# An antibody interface on a Bacteroides lipocalin-like protein

Let's begin with the surface the antibody covered: a patch of aromatic and aliphatic side chains, mostly on strands, bordered by a helix rich in basic residues and by polar loops. It belongs to our target, a lipocalin-like domain-containing protein from Bacteroides.

Here is the target sequence: MIACSNNQNMLVGKWKLVNTSSPQRMNKSLEKGLIWEFNEDNTYTSSSFEGVNSQGGWRAEGSILYMTDAGIADKDNTVGEMEMIKLTEDNLTVRISNGHDWIDLMFQKMIE

And here is the starting antibody Fv: VH: EVTLKESGPALVKPTQTLTLTCTFSGFTAFDMFGTFGWIRQPPGKALEWLANIDSYEDKYYNPSLKNRLTISKDTSKNQVVLTMTNMDPVDTATYYCARENVLKDTVWGQGTMVTVSS VL: DIQMTQSPSSLSASVGDRVTITCLASEDIDYFLAWYQQKPGKAPKLLIYAADRLQSGVPSRFSGSGSGTDYTLTISSLQPEDFATYYCQQYDSDLWTFGGGTKVEIK

In silico complex, binder last:
């Protein structure tokens, strides 16, 4: 029996970037209105008000969000891992880290 | 891991237009917000930045060369393309593409030598 | 545009020497400065990013420092493999600029 992850159900939908721990590195994403959309079929899109910028596959295992690149399936997840340090019905914070440096991205779920 | 490879002609005649292609693979989450750039180096001289294109396809050009340069991205082919018009023998150089990710890690291609002569 | 003034343009040194290379930016670049090493016929290799962060696999004899407009690369004890040309690069703006380079030669 396979139990559905509560984190996967909560992630499905559209999420708008509303804040970041590093405005210097991420201010353009805030200004462009970055949106992540996670679909039930485990596909995602990353877009701005100018249109879709990237897409691929996603999955969540525990507190880790995995995202892969578009078009070419790898045998393994080749897109990096991000830690979901906050996930509620309305708020998502992910951390991108290389072990020494890090950035937090703070998303708010879009209504509709 | 991200890999980059430059391709294009090794020899171009003066006044012709150079088209260079950077083919990339191995995207990571760090690269969703990254920037591709083109840099050149004439033999025995310093590195000179040419152009950037970011993940939102905003484009930036070296002001001294901006009227000769066009950068674009073809995501369906995983390619970044640089076009440089009106080539001159002084434009003889090794041309590199590079990728900077959101955590400021960078990857460079091996470079491609372009000679401009009649 | 942000201008990068790198000095010296060349230097001669012996194995074991401490070597210091500087870059001055025409305006505050807020630590967004990288240092590269380049050997003949090769692509530049990233040594230091964010002014003082050592790239993975780079020996600890390399260090970076500085803030605002003034930045420094230090090699604490020069080794035979360190004879190369070094470049600084600012990436605070969307218009990257490189310093003119510093050639480190054996004395």
């Amino acid at each position: 029996m396979i139990a559905c992850s509560n984190n996967q159900n909560m992630l499905v939908g559209k999420w708008k970037l509303v804040n970041t721990s590093s405005p210097q590195r991420m201010n353009k994403s805030l200004e462009k209105g970055l949106i992540w959309e996670f679909n039930e079929d485990n596909t995602y899109t990353s877009s701005s008000f100018e249109g879709v910028n990237s897409q691929g596959g996603w999955r969540a295992e525990g507190s880790i969000l995995y995202m892969t690149d578009a078009g070419i399936a790898d045998k393994d997840n080749t897109v990096g891992e991000m830690e979901m340090i906050k996930l509620t019905e309305d708020n998502l914070t992910v951390r991108i880290s290389n072990g020494h440096d890090w950035i937090d991205l703070m998303f708010q779920k879009m209504i509709e | 891991e991200v890999t980059l490879k430059e391709s294009g002609p090794a020899l171009v005649k003066p006044t012709q237009t150079l088209t260079l292609t950077c083919t990339f693979s191995g995207f990571t989450a760090f690269d969703m917000f990254g920037t591709f750039g083109w840099i050149r180096q004439p033999p025995g001289k310093a590195l000179e930045w040419l152009a950037n294109i970011d993940s939102y396809e905003d484009k930036y050009y070296n002001p001294s060369l901006k009227n000769r340069l066009t950068i674009s991205k073809d995501t369906s082919k995983n390619q970044v393309v640089l076009t440089m018009t009106n080539m001159d023998p002084v434009d003889t150089a090794t041309y590199y593409c590079a990728r900077e990710n959101v955590l400021k890690d960078t990857v460079w291609g091996q470079g491609t030598m372009v000679t401009v002569s009649s | 545009d942000i201008q990068m003034t790198q000095s010296p343009s060349s230097l001669s040194a012996s194995v074991g020497d401490r070597v210091t290379i500087t870059c001055l930016a025409s305006e505050d670049i807020d630590y967004f400065l990288a240092w590269y090493q380049q050997k003949p016929g090769k692509a530049p290799k990233l040594l230091i990013y964010a002014a003082d962060r050592l790239q993975s696999g780079v020996p600890s004899r390399f260090s970076g420092s500085g803030s605002g407009t003034d930045y420094t690369l230090t090699i604490s004890s020069l080794q035979p493999e360190d004879f190369a040309t070094y470049y600084c690069q600012q990436y605070d703006s969307d218009l990257w600029t490189f310093g003119g380079g510093t050639k480190v030669e054996i004395k």

Residues are numbered sequentially along each chain, without an antibody numbering scheme. Every structure and outcome was computed, and none was checked by experiment. Each mutant was made from the running best and compared with it.

## The hydrophobic patch and its rim

We start with heavy-chain F33->G, in CDR-H1, where the phenylalanine had nestled among target M26, L34, W36 and L105. This mutant was predicted to bind worse. Glycine kept no steady contact, the pose shifted, and neighbouring contacts rearranged. The ring probably anchored the loop in a hydrophobic hollow that glycine could not fill. The starting design remained the running best.

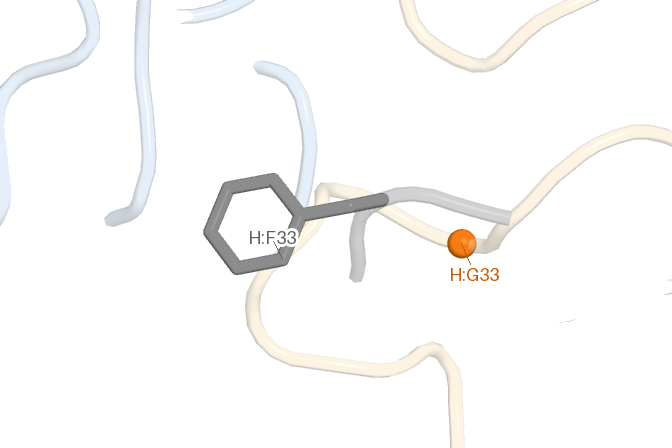
Heavy-chain F33->G is shown with the old binder laid onto the new pose, and close-ups use gray for the old side chain, orange for the new and blue for any target residues. Dashes in these pictures mark polar contacts in a single prediction; the text follows the consensus of the predictions, so the two can differ.

In CDR-H3, heavy-chain D105->E lengthened an aspartate that only grazed target N98. The mutation was predicted to be beneficial, and it became part of the running best. Glutamate formed a hydrogen bond to target N98, presumably because the extra methylene brought it within reach. Nearby, heavy-chain L103 traded target I96 and S97 for target D101, which light-chain R53 now also touched.

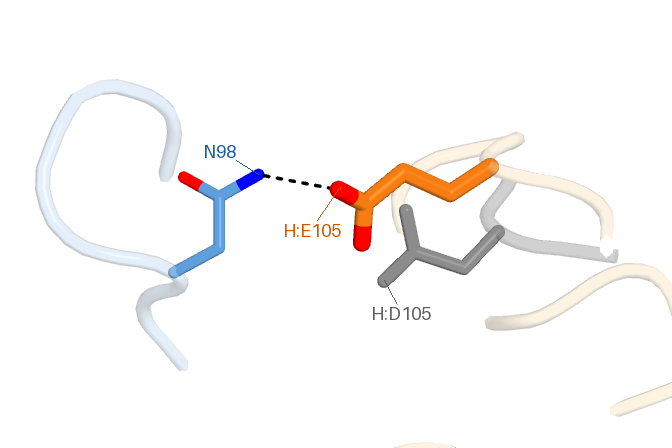
Heavy-chain D105->E is shown with target N98.

Now cross to light-chain F32->Q, in CDR-L1, whose ring lay against target Q24 and R25. The change was predicted to be neutral, so phenylalanine stayed. Glutamine merely brushed target Q24, which suggests that the ring's packing on this polar rim contributed little.

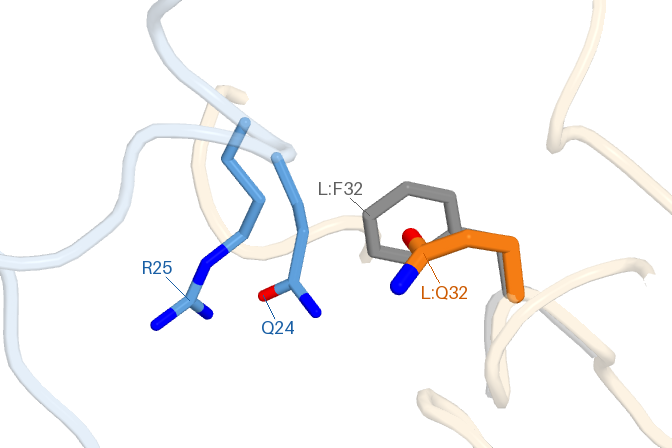
Light-chain F32->Q appears beside target Q24 and R25.

What about heavy-chain F30->A? This CDR-H1 ring rested on target I96, S97 and N98. Removing it was predicted to strengthen binding, and the mutation was carried forward. Alanine hardly reached target I96, but heavy-chain L103 left target D101 and regained target I96 and S97. One reading is that the ring and the leucine had been competing for the same surface.

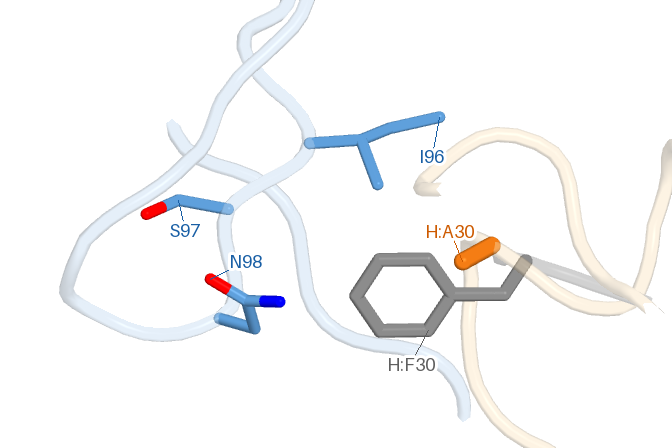
Heavy-chain F30->A is drawn with target I96, S97 and N98.

## The basic helix and the neighbouring strands and loops

Light-chain D94->R reversed the charge of a CDR-L3 residue that made only glancing contact with target K28. It was predicted to be severely damaging and was set aside. The antibody could no longer be placed on the target with confidence, so we have no new contacts to read. Repulsion between the arginine and the basic helix is a plausible cause.

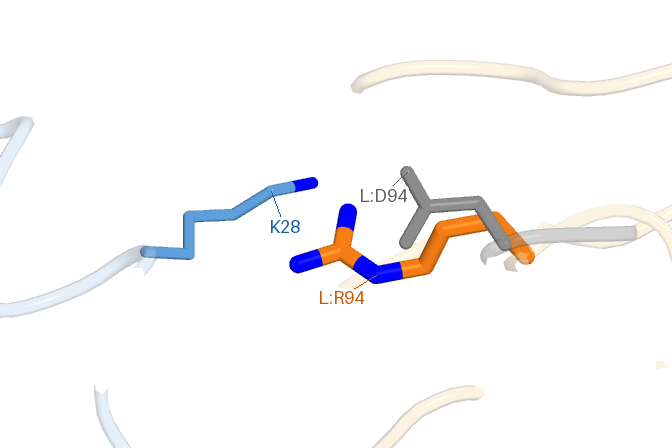
Light-chain D94->R is laid onto the earlier design's pose, with target K28 drawn.

Back in CDR-H3, heavy-chain V102->Q replaced a valine that sat against target M26 and I103. The mutant was predicted to bind far worse, and valine was retained. Glutamine lost both contacts and only skimmed target R25. A longer, polar side chain was probably a poor match for these two hydrophobic partners.

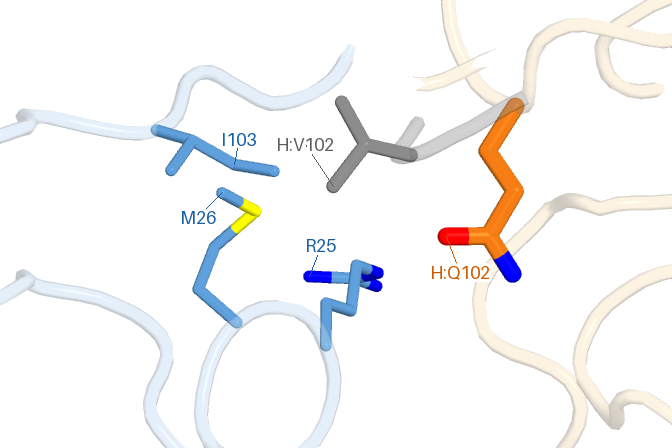
Heavy-chain V102->Q is shown with target R25, M26 and I103.

Heavy-chain E105->Q took the charge off the glutamate that touched and hydrogen-bonded to target N98. This was predicted to be tolerated, with no clear gain, so the running best kept glutamate. Glutamine preserved both interactions, while light-chain Y49 gained a hydrogen bond to target D101 and heavy-chain L103 lost target I96. Put aspartate, glutamate and glutamine side by side, and reach seems to have mattered more than charge.

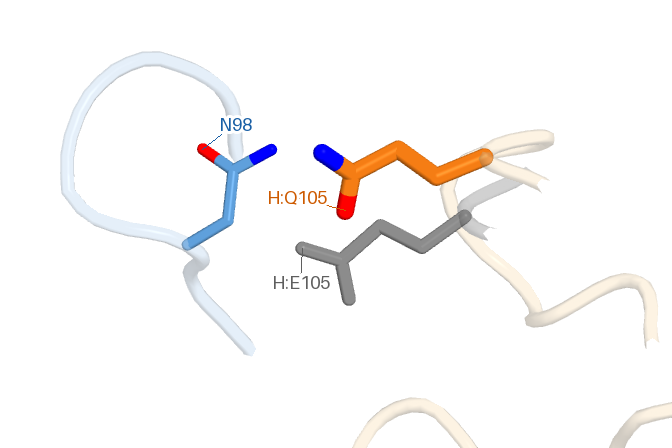
Heavy-chain E105->Q appears with target N98.

Consider heavy-chain A29->L, in CDR-H1, where the alanine was tucked against target G80, M82 and I96. The mutation was predicted to weaken binding and was dropped. Leucine kept those partners and added target M67 and E81, so the contacts alone did not explain the result. Perhaps the larger side chain crowded a spot that a methyl group already filled.

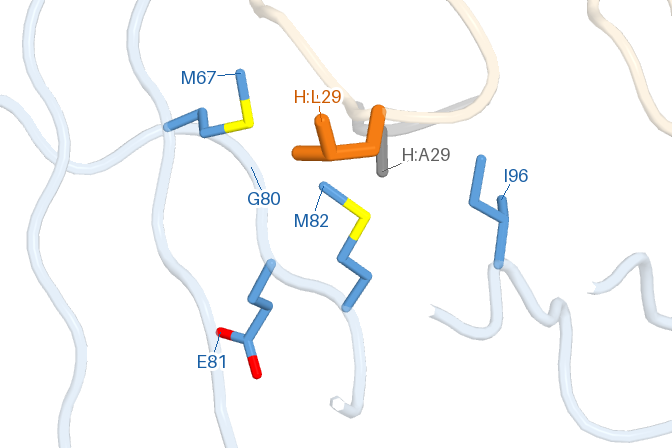
Heavy-chain A29->L is drawn among target M67, G80, E81, M82 and I96.

In CDR-H2, heavy-chain Y56->R exchanged a tyrosine that lay against target K28, S29, K32, S48 and N53, with a hydrogen bond to target S29. The exchange was predicted to be strongly deleterious, and tyrosine stayed. No reliable pose emerged for this mutant. It likely paid twice, by losing a well-seated ring and by bringing a positive charge close to two target lysines.

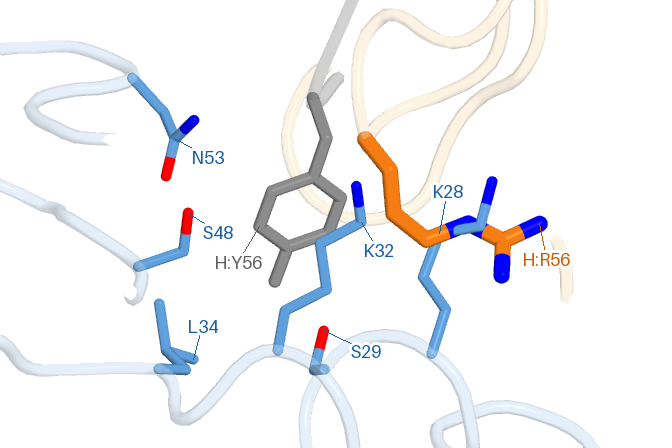
Heavy-chain Y56->R is laid onto the earlier design's pose, with target K28, S29, K32, L34, S48 and N53.

## The edges of the site

Light-chain L54->S altered a CDR-L2 leucine that had no persistent contact with the target. Its effect was predicted to be neutral, leaving the running best as it was. Serine found no steady partner either, so this position probably lay outside the working interface. Light-chain Y49 did pick up a hydrogen bond to target D101, without evident benefit.

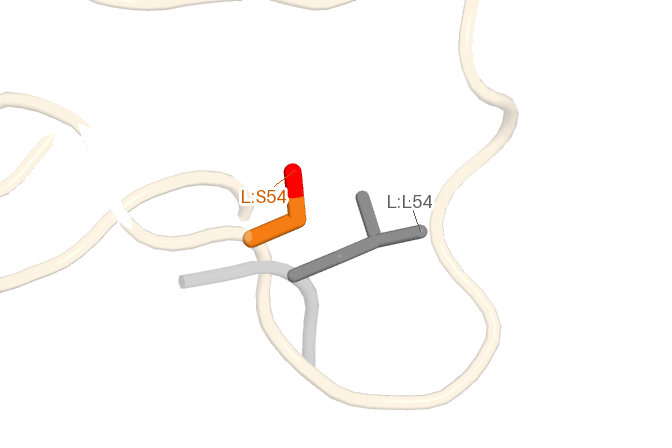
Light-chain L54->S is shown with no target residue near enough to draw.

Heavy-chain F27->S removed a CDR-H1 ring that leaned on target D69, I72 and G80. The mutant was predicted to bind about as well as the running best and was not adopted. Serine made just a faint contact with target V79. Apparently the ring's packing at this edge was dispensable.

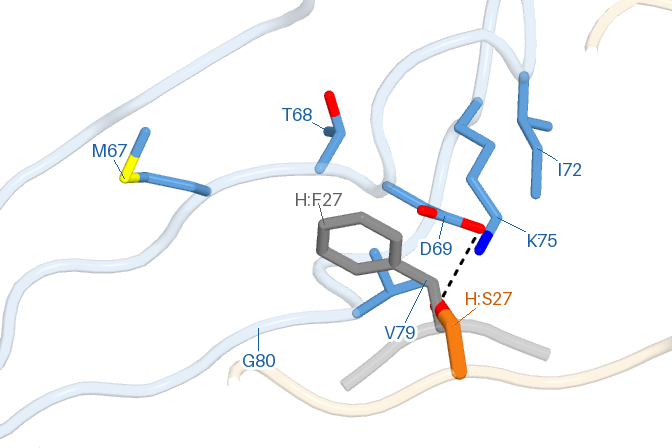
Heavy-chain F27->S appears with nearby target residues, including D69, I72, V79 and G80.

At the same position, heavy-chain F27->I put a branched aliphatic side chain in place of the ring against target D69, I72 and G80. It was predicted to be tolerated without improvement, and phenylalanine remained. Isoleucine settled against target T78 instead. With three quite different side chains faring alike, we can infer a permissive position.

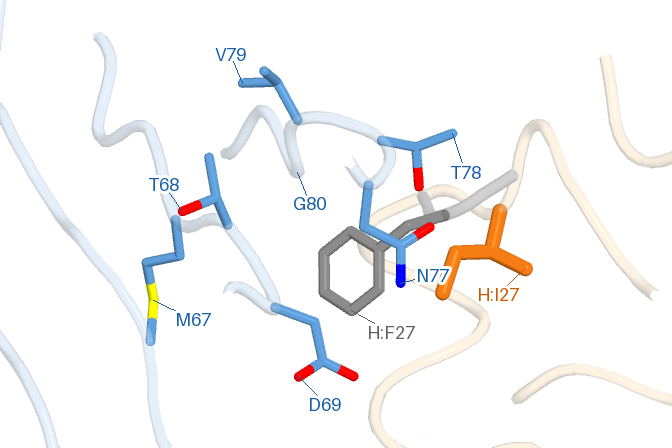
Heavy-chain F27->I appears with nearby target residues, including D69, T78 and G80.

## The CDR-H3 and CDR-L1 loops

Heavy-chain K104->W changed a CDR-H3 lysine that lay alongside target R25. The mutation was predicted to be neutral and was not kept. Tryptophan touched target R25 and D101, and heavy-chain L103 also reached target D101. Meanwhile, target R25 gained a salt bridge with heavy-chain E100 and a backbone hydrogen bond with heavy-chain N101. The cost of fitting in so large a ring may have offset these gains.

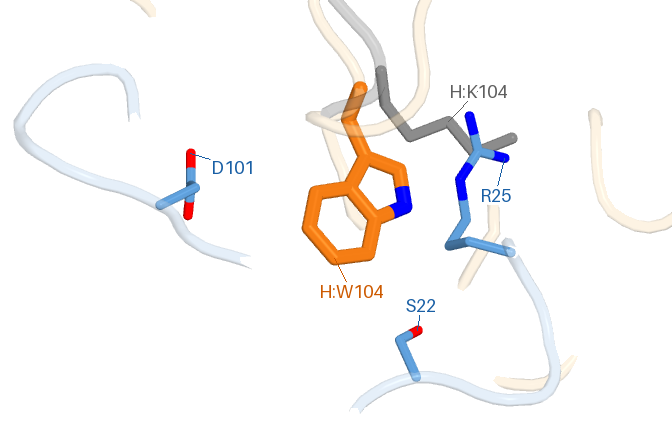
Heavy-chain K104->W is drawn with target S22, R25 and D101.

Heavy-chain K104->G took away that same side chain beside target R25. This was predicted to be advantageous, and the mutant became the running best. Glycine scarcely met the arginine, but heavy-chain E100 and N101 engaged it as they had with tryptophan. Light-chain Y49 gained a hydrogen bond to target D101, while heavy-chain V102 lost target M26 and heavy-chain L103 lost target I96. Both replacements removed a positive charge, which may have let the arginine approach the loop, and glycine perhaps allowed that without a penalty for bulk.

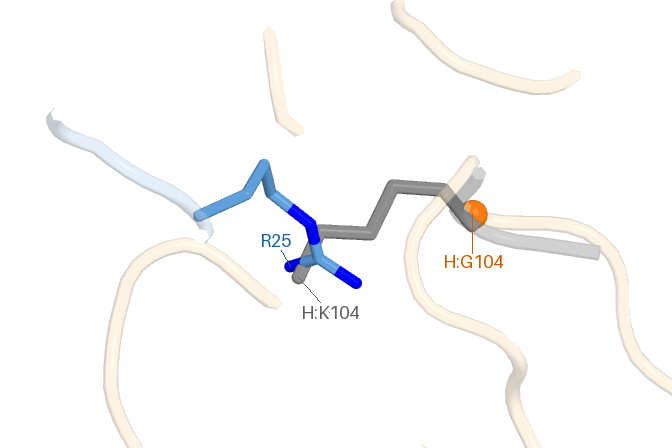
Heavy-chain K104->G is shown with target R25.

Light-chain Y31->D put an acid in CDR-L1, where the tyrosine had no lasting contact with the target. Binding was predicted to be essentially unchanged, and tyrosine was kept. Aspartate made no steady contact either, which probably explains the indifference. In the framework, heavy-chain T75 lost its contact with target G71 and heavy-chain N78 its hydrogen bond to the backbone of target A73, at no apparent cost.

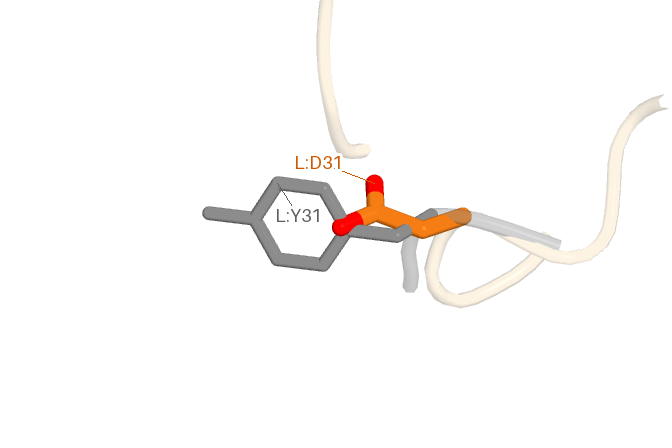
Light-chain Y31->D is shown with no target residue in drawing range.

## The whole interface

The best design overall carried heavy-chain F30->A, K104->G and D105->E. It was predicted to bind far better than the starting design, and its interface was modelled with confidence.

Here is its sequence: VH: EVTLKESGPALVKPTQTLTLTCTFSGFTAADMFGTFGWIRQPPGKALEWLANIDSYEDKYYNPSLKNRLTISKDTSKNQVVLTMTNMDPVDTATYYCARENVLGETVWGQGTMVTVSS VL: DIQMTQSPSSLSASVGDRVTITCLASEDIDYFLAWYQQKPGKAPKLLIYAADRLQSGVPSRFSGSGSGTDYTLTISSLQPEDFATYYCQQYDSDLWTFGGGTKVEIK

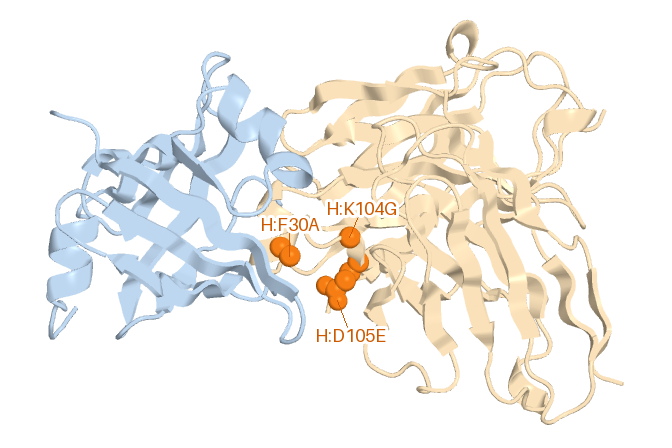
The whole final complex is shown with the target in pale blue, the binder in pale orange and the side chains that differ from the start as orange spheres.

So what did this target want from a binder? On the hydrophobic patch, the predictions favoured an aromatic anchor at heavy-chain 33 and a compact nonpolar residue at heavy-chain 102. Beside them, they preferred small side chains at heavy-chain 29 and 30, where alanine outperformed the bulkier alternatives.

Along the basic helix, they favoured tyrosine at heavy-chain 56 and aspartate at light-chain 94 over arginine. Heavy-chain D54 and D58 formed modelled salt bridges to the target's lysines there, though neither was varied. Glycine did best at heavy-chain 104, with heavy-chain E100 pairing with target R25. At heavy-chain 105, the preference was for a polar side chain long enough to hydrogen-bond to target N98, charged or not.

Heavy-chain 27 and light-chain 31, 32 and 54 accepted the substitutions tried. What the predictions argued against was positive charge facing the helix, loss of the hydrophobic anchors, and extra bulk where a small residue already fitted.